Researcher: The target is ribosome-binding factor A from the Patescibacteria group: MSSARDERAVSILLEQAGRYIAREAGRDTLITPTRVVVSKDRKDATIYVSVYPDAQEGHALAFLMRHKDLFRNELKKTTRLARLPYIRFELDRGERNRQHLEELTRELEATSESTEESA

The starting nanobody, numbered sequentially rather than by an antibody scheme, is: EVQLVESGGGLVQPGGSLTLSCAASGSIHIILLSAWYRQAPGKKRELVAGIGLNHVTIYMDSVKGRFTISRDNAKNSVYLQMNSLRAEDTAVYYCAALVVTTASGASLYWGQGTLVTVSS

The predicted pose of the binder on its target:
Amino acid sequence: MSSARDERAVSILLEQAGRYIAREAGRDTLITPTRVVVSKDRKDATIYVSVYPDAQEGHALAFLMRHKDLFRNELKKTTRLARLPYIRFELDRGERNRQHLEELTRELEATSESTEESA
Amino acid sequence: EVQLVESGGGLVQPGGSLTLSCAASGSIHIILLSAWYRQAPGKKRELVAGIGLNHVTIYMDSVKGRFTISRDNAKNSVYLQMNSLRAEDTAVYYCAALVVTTASGASLYWGQGTLVTVSS
């Protein structure tokens, strides 16, 4: 039961973050929510994002930090979550989802075929 | 479960054009990111173009100005318009998408690929 509730909250938060970012962020940076972790007491949720290009990670995170309370207020209007967590944004450095997204973005960085030599 | 199906590949002469399509089906809540990759024989797979929800597009340098990625959210589809095709564009083209399904978080899905051959 609690696992199903968490999965629904995760899906809602991912979709709503994606829609919010699509509406509010500039077009020069690709910001993609990739996973959500809800705290055990459900008071907090961390939304992890991937950012392209990598050089824009600082600006993207600053944008998200400025908008976290506005986004939470939007969630109040658009969802029926019984307990709405406080929202944090972080860069996605998680193993599974980051590896999938990093593969997508890493191939853009490998334009000169030199990445194997840098290990 | 989600399936991505590419179409539109084929044989074309240098300078010609093709439109690739990728249709996503299944339990799709939202597609967060879509991309086209390609792989030529003996080469590693490379990203060709990507498109996100916020309408940002990215392109590898060798296709900028020749290829255009677009998406139709109502059809859960992504397209690659390829113009001014060259022999070096010959590859199997793969669609990839980061998808939120109805029950869980985001997962990356791949299509089976569609062959594009640019040859006289």
């Amino acid at each position: 039961m609690s696992s199903a509730r968490d999965e629904r909250a995760v899906s809602i938060l991912l979709e709503q973050a994606g829609r919010y970012i699509a509406r509010e962020a500039g077009r020069d940076t690709l910001i993609t929510p990739t996973r959500v972790v809800v705290s055990k007491d459900r008071k907090d949720a961390t939304i992890y994002v991937s950012v392209y290009p990598d050089a824009q990670e600082g600006h993207a995170l600053a944008f998200l930090m400025r908008h976290k309370d506005l986004f939470r207020n939007e969630l109040k209007k658009t969802t029926r979550l019984a307990r709405l967590p406080y929202i944090r944004f972080e860069l996605d450095r998680g193993e599974r989802n980051r590896q999938h997204l990093e593969e997508l973005t890493r191939e853009l960085e490998a334009t000169s075929e030199s990445t194997e030599e840098s290990a | 479960e989600v399936q991505l199906v590419e179409s539109g590949g084929g044989l074309v002469q240098p300078g010609g054009s093709l439109t690739l399509s990728c249709a996503a089906s299944g339990s799709i809540h939202i597609i967060l990111l879509s991309a086209w990759y390609r792989q030529a024989p003996g080469k590693k797979r490379e990203l060709v173009a990507g498109i996100g929800l916020n309408h940002v597009t990215i392109y590898m340098d060798s296709v900028k100005g020749r290829f255009t990625i677009s998406r139709d959210n109502a059809k859960n589809s992504v397209y690659l318009q390829m113009n001014s095709l060259r022999a070096e564009d010959t590859a199997v083209y793969y669609c990839a998408a980061l998808v939120v399904t109805t029950a869980s978080g985001a997962s990356l899905y791949w299509g089976q690929g569609t062959l594009v051959t640019v040859s006289s």

Modeller: All structures and outcomes here are computed predictions, and no binding has been measured.

Researcher: Binder L32, in CDR1, rests against target T32 and P33. Is the L32->W variant predicted to be a stronger binder?

Modeller: No, it is predicted to be far weaker, so L32 stays. The nanobody can't be placed reliably on the target. Leucine's shape probably suits this stretch of strand in a way the bulky indole does not.

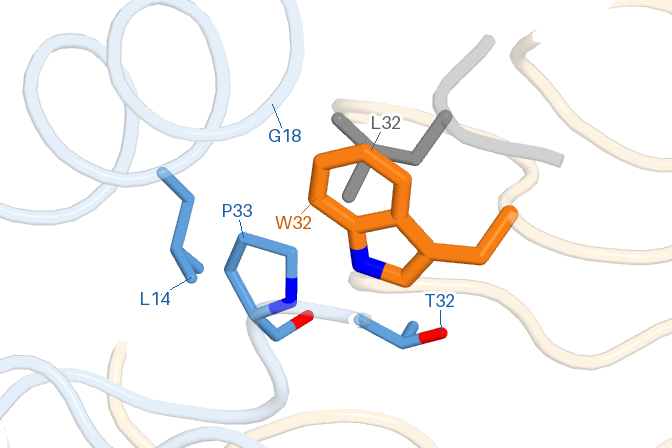
L32->W is shown with the old side chain in gray, the new one in orange, and target L14, G18, T32 and P33 in blue. Here and below, any dashes link polar atoms that lie close in one sampled model; a bond that most other predictions lack is treated as absent in the text.

Researcher: In CDR3, binder L108 lies against target H100. Is L108->Y expected to be deleterious to binding?

Modeller: No, it is predicted to be advantageous, and this becomes the best design so far. The pose shifts, and Y108 meets target L104 and E107. Binder L53 gains contact with target A22, and binder L98 with target T34, while binder N54 loses its hydrogen bond to the target's T29 backbone. The benefit may come from this resettling as much as from the ring itself.

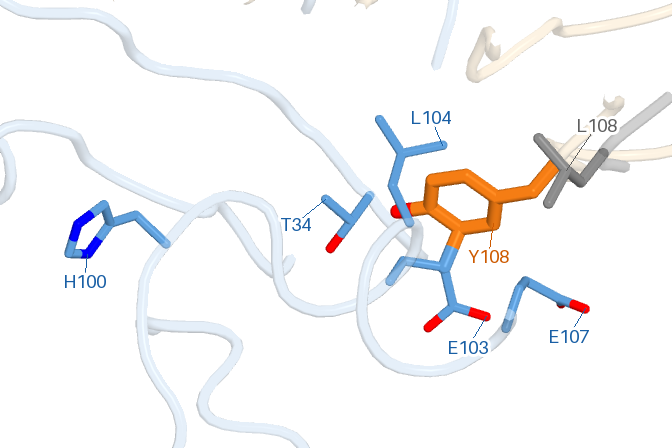
L108->Y is shown with target T34, H100, E103, L104 and E107.

Researcher: Binder G52, in CDR2, just grazes target L30. Does G52->N do anything to predicted binding?

Modeller: Yes, it greatly weakens modelled binding, and G52 is kept. No convincing complex emerges. There may be no room for a side chain here, or the loop may need glycine's backbone freedom.

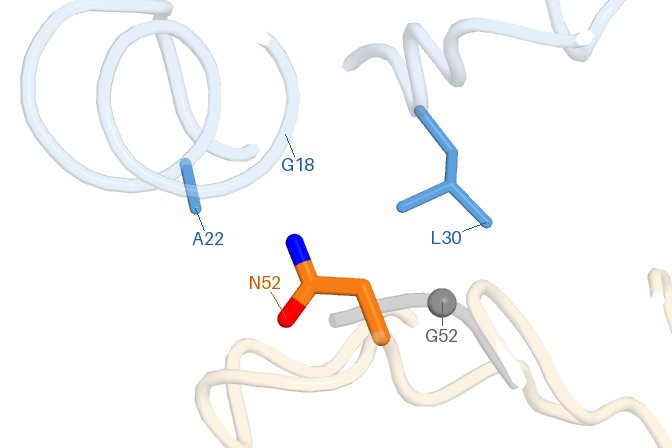
G52->N is shown with target G18, A22 and L30.

Researcher: Binder H55, also in CDR2, has no consistent contact with the target. How does H55->G change predicted affinity?

Modeller: It probably lowers it, by the prediction, so H55 stays. Glycine makes no lasting contact either, though the pose moves. The contacts don't explain the loss.

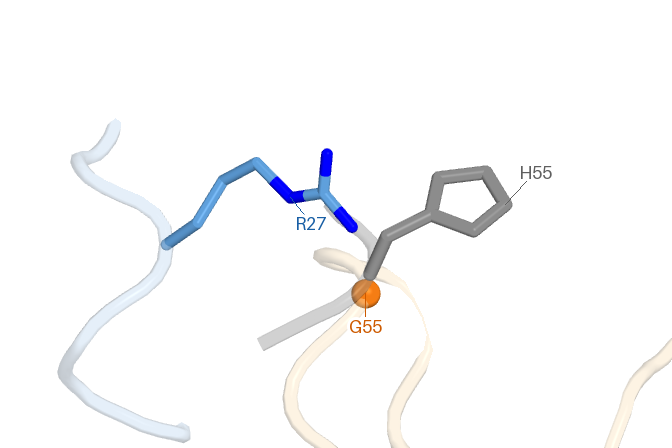
H55->G is shown with target R27.

Researcher: The backbone of binder G105, in CDR3, hydrogen-bonds to target S11. Does G105->Y tend to improve or spoil modelled binding?

Modeller: It is predicted to spoil it badly, and G105 remains. The variant has no dependable pose. Glycine probably lets the loop come close enough to the helix for that bond, which a large ring could prevent.

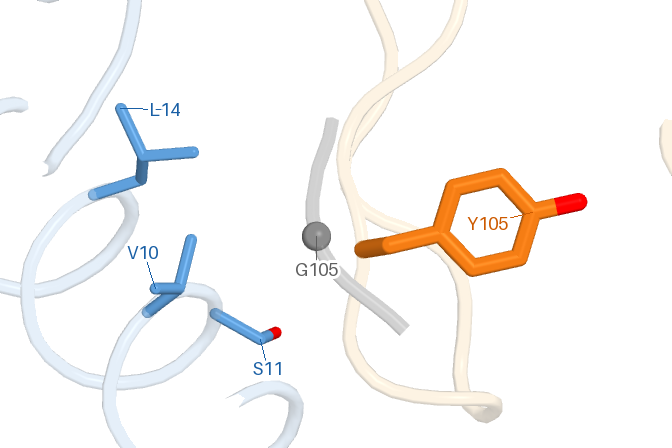
G105->Y is shown with target V10, S11 and L14.

Researcher: Binder I58, in CDR2, sits against target L30, Y52 and L101. Is the I58->K variant predicted to bind worse than the best design so far?

Modeller: Yes, far worse in the prediction, so I58 is retained. The binding arrangement becomes uncertain. Those target residues form a hydrophobic patch, where burying lysine's charge would likely be costly.

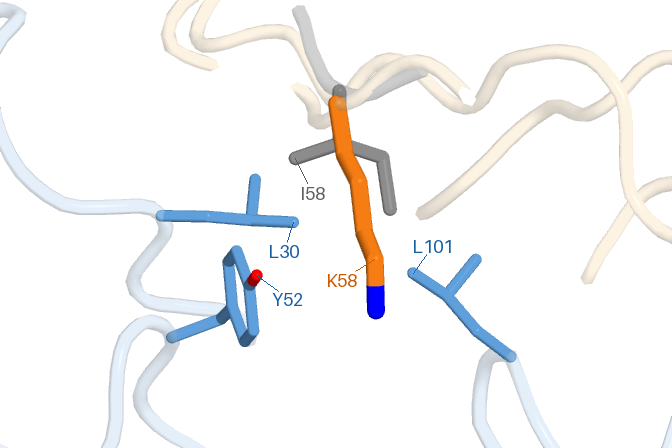
I58->K is shown with target L30, Y52 and L101.

Researcher: Binder L32 now only brushes target L14, G18, T32 and P33. Is the L32->T variant a stronger binder in the predictions?

Modeller: No, it is predicted to be much weaker and is set aside. It finds no well-defined position on the target. Threonine is shorter and more polar, and may leave a largely nonpolar space poorly filled.

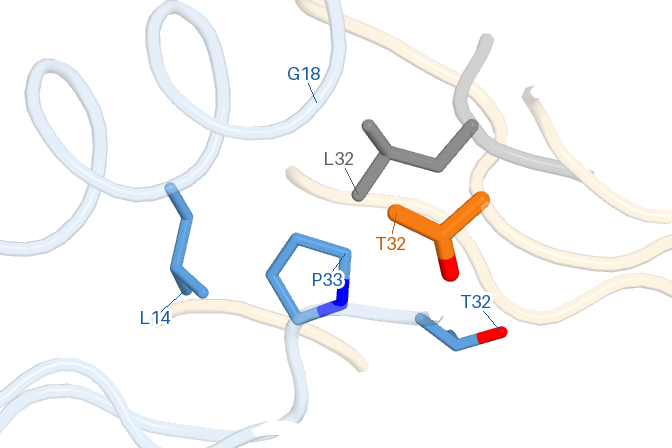
L32->T is shown with target L14, G18, T32 and P33.

Researcher: L32->V keeps a hydrophobic binder residue beside those same target residues. Is it expected to harm binding?

Modeller: Yes, the predicted harm is severe, and leucine stays. Again there is no trustworthy pose. Since tryptophan, threonine and valine all fare badly, this position seems to need leucine's size and shape, beyond hydrophobicity alone, even though its contacts look light.

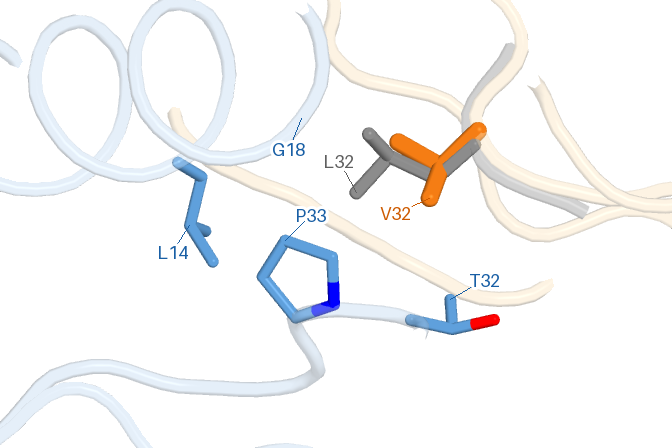
L32->V is laid onto the earlier design's pose, with target L14, G18, T32 and P33.

Researcher: Binder L53, in CDR2, lies along target G18, R19 and A22. Does L53->H affect modelled binding at all?

Modeller: Yes, predicted binding weakens sharply, so L53 is kept. The complex can't be modelled with confidence. The small glycine and alanine leave a shallow nonpolar surface on the target helix, which probably suits leucine better than a polar ring.

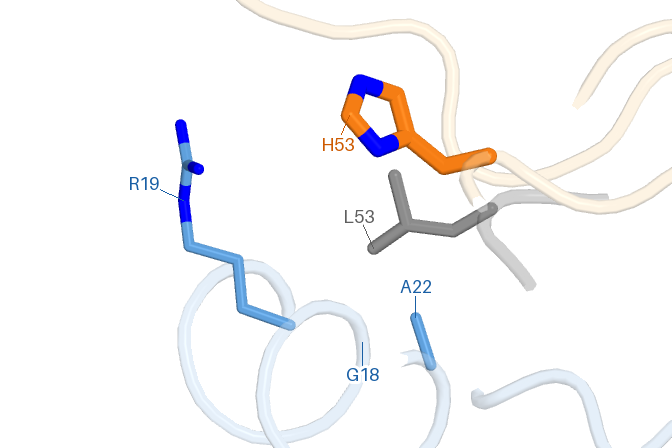
L53->H is shown with target G18, R19 and A22.

Researcher: Binder L98, in CDR3, presses on target T34. What does L98->I do to expected affinity?

Modeller: It probably lowers it a great deal, as computed, and L98 stays. No reliable pose results. Isoleucine is the same size but branches next to the backbone, which may disturb either the fit against the strand or the shape of CDR3.

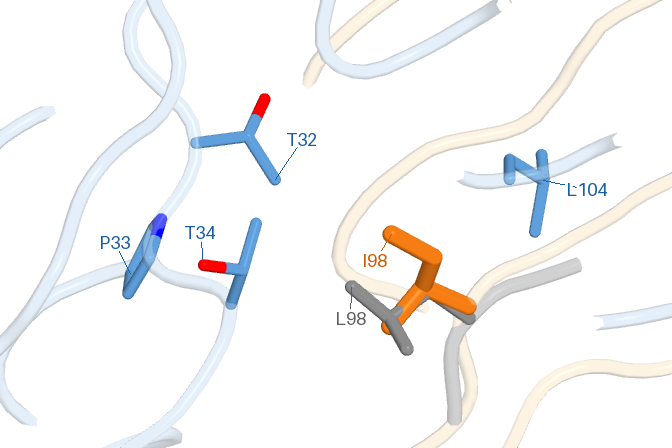
L98->I is shown with target T32, P33, T34 and L104.

Researcher: Binder H29, in CDR1, leans on target E15 and hydrogen-bonds to it. Is H29->N predicted to improve or spoil binding?

Modeller: It tends to improve modelled binding, so N29 joins Y108 in the best design so far. Asparagine only skims target E15 and R19, while the backbone of binder T101 gains a hydrogen bond to target S11. The smaller residue may let the neighbouring CDR3 settle better against the helix.

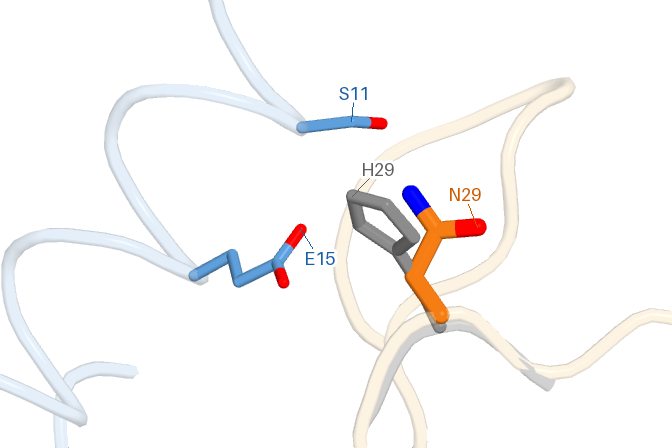
H29->N is shown with target S11 and E15.

Researcher: With N29 in place, binder H55 still has no steady partner on the target. Is H55->G on this background expected to bind worse than the best design so far?

Modeller: Yes, it is predicted to be worse, and H55 remains. The pose shifts, G55 comes just within reach of target R27, and the backbone of binder N54 hydrogen-bonds to that arginine. These contacts don't account for the loss. On both backgrounds, glycine may make CDR2 too flexible.

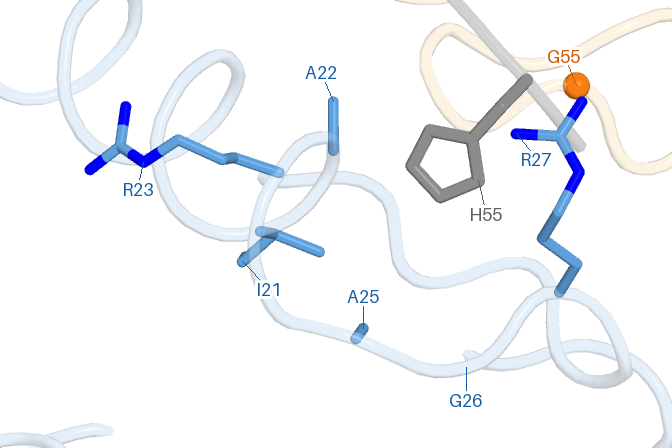
H55->G is shown with target I21, A22, R23, A25, G26 and R27.

Researcher: Binder A106, in CDR3, lightly touches target L14 and T34. Does A106->S give a stronger predicted binder?

Modeller: No, it is predicted to bind about as well, so A106 stays. Serine hydrogen-bonds to the backbone of target T34, and the backbone of binder T102 gains a bond to target S11. The new bonds may only repay the cost of taking polar groups out of water.

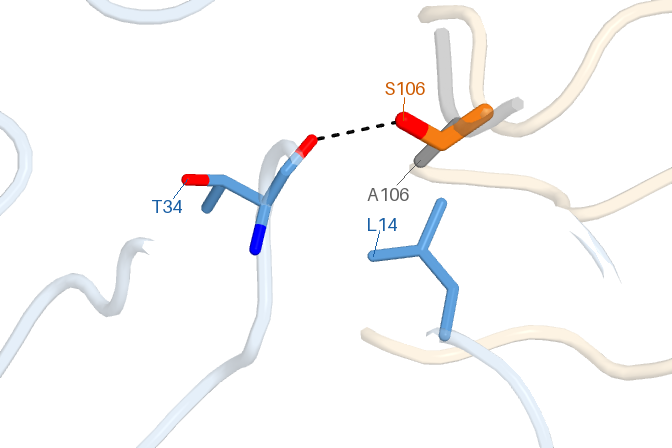
A106->S is shown with target L14 and T34.

Researcher: Binder I30, in CDR1, rests on target E15 and R19. Is I30->E deleterious to modelled binding?

Modeller: Yes, it is predicted to be highly deleterious, and I30 is kept. The nanobody's placement becomes unreliable. Although glutamate could in principle pair with R19, it may be repelled by E15, and it would offer less nonpolar surface to the carbon chains of both.

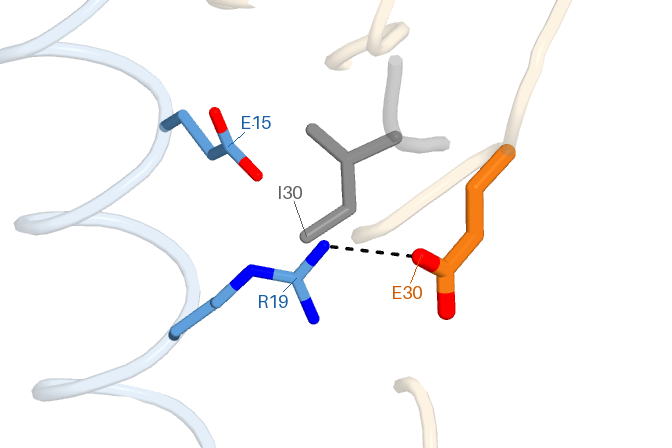
I30->E is shown with target E15 and R19.

Researcher: Binder L33, in CDR1, contacts target L30. Does L33->Y tend to help or hurt predicted binding?

Modeller: It is predicted to help, and Y33 is carried forward. Tyrosine still lies against target L30, with the pose shifted. Its broad ring and polar tip may suit this spot better, but no new contact explains the gain.

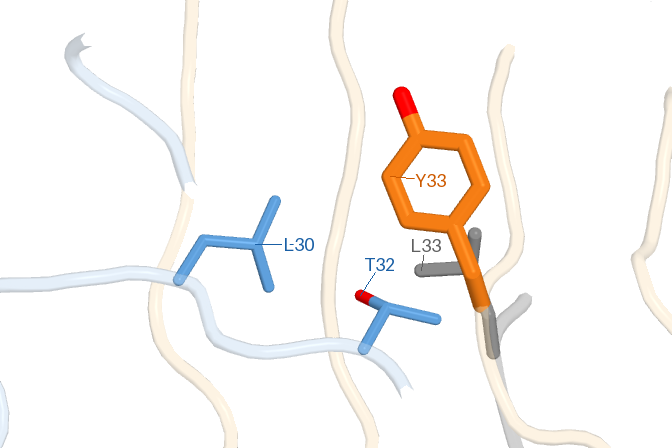
L33->Y is shown with target L30 and T32.

Researcher: Binder V100, in CDR3, nestles against target S11 and L14. Is the V100->I variant modelled as a worse binder than the best design so far?

Modeller: Yes, it is predicted to be far worse, so V100 stays. Isoleucine keeps those contacts and also reaches target E15, but the pose moves and binder T101 loses its backbone bond to target S11. Binder Y108 gains a hydrogen bond to target Q99, while binder framework residue R45 approaches the likewise positive target R106. The extra carbon may wedge the nanobody out of its preferred position.

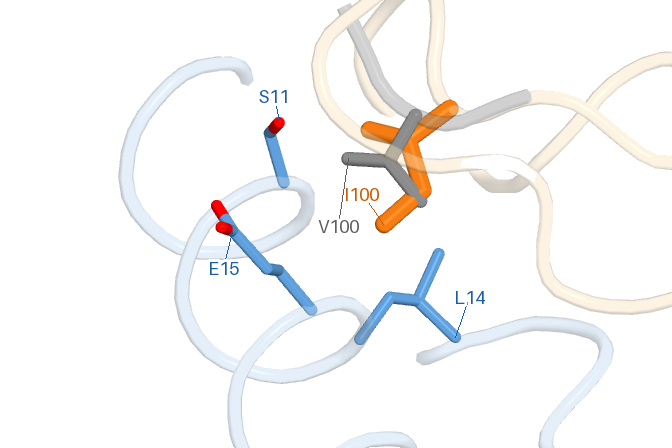
V100->I is shown with target S11, L14 and E15.

Researcher: Binder Y33 sits on target L30. Does Y33->R make any difference to predicted binding?

Modeller: Not really, it is computed to be about neutral, and Y33 is retained. In a shifted pose, arginine hydrogen-bonds to target S50 and forms a salt bridge with target E95. Binder Y108 also bonds to E95, and the backbone of binder N54 to target R27. These polar gains may just offset the cost of shedding water and losing the packing against L30.

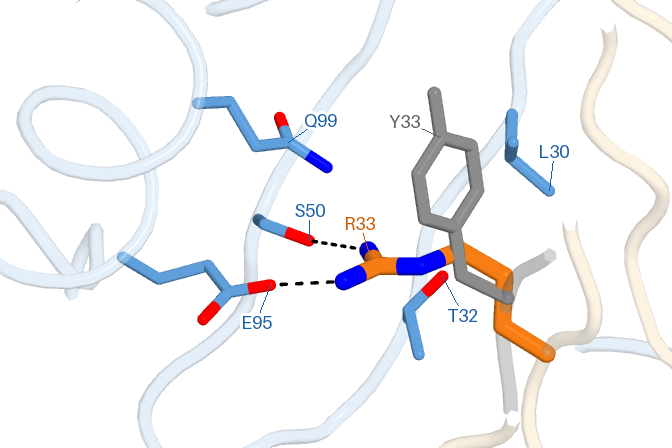
Y33->R is shown with target L30, T32, S50, E95 and Q99.

Researcher: Which design comes out best overall?

Modeller: The one combining H29->N, L33->Y and L108->Y, which has a confidently modelled interface and is predicted to bind far better than the start. Its sequence is: EVQLVESGGGLVQPGGSLTLSCAASGSINIILYSAWYRQAPGKKRELVAGIGLNHVTIYMDSVKGRFTISRDNAKNSVYLQMNSLRAEDTAVYYCAALVVTTASGASYYWGQGTLVTVSS

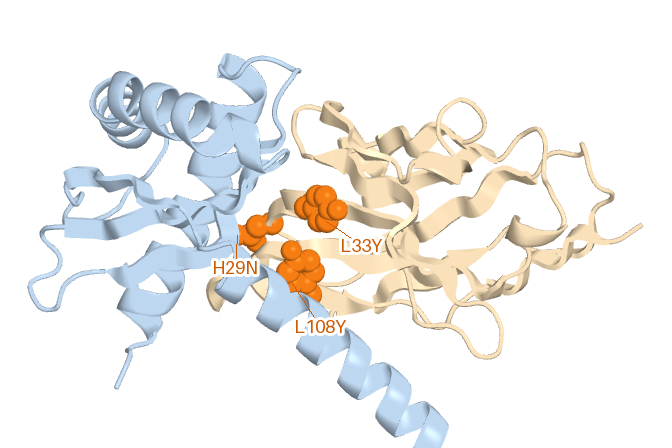
The whole final complex is shown with the target in pale blue, the binder in pale orange, and the side chains that differ from the start as orange spheres.

Researcher: What does this target want from a binder?

Modeller: The predictions favor closely fitted aliphatic side chains. Along the target helix, binder V100 meets S11 and L14, binder I30 meets E15 and R19, and binder L53 covers G18 and A22. On the target's strands, binder L32, L98 and I58 meet P33, T34 and Y52, respectively. Binder N54 adds contact with target A22, and binder V56 with target R27, T29 and L30. The backbones of binder T101, S104 and G105 hydrogen-bond to target S11.

Around these, the predictions favor asparagine at binder position 29, which hydrogen-bonds to target E15 in the final design, and tyrosines at 33 and 108, which end up against target L30 and H100. Arginine serves about as well at 33, as does serine in place of alanine at 106.

They also favor keeping binder G52, G105 and H55, and avoiding charged or polar replacements at the hydrophobic positions 30, 53 and 58. Even conservative changes of shape at 32, 98 and 100 are predicted to be very costly, and extra hydrogen bonds alone need not raise modelled affinity.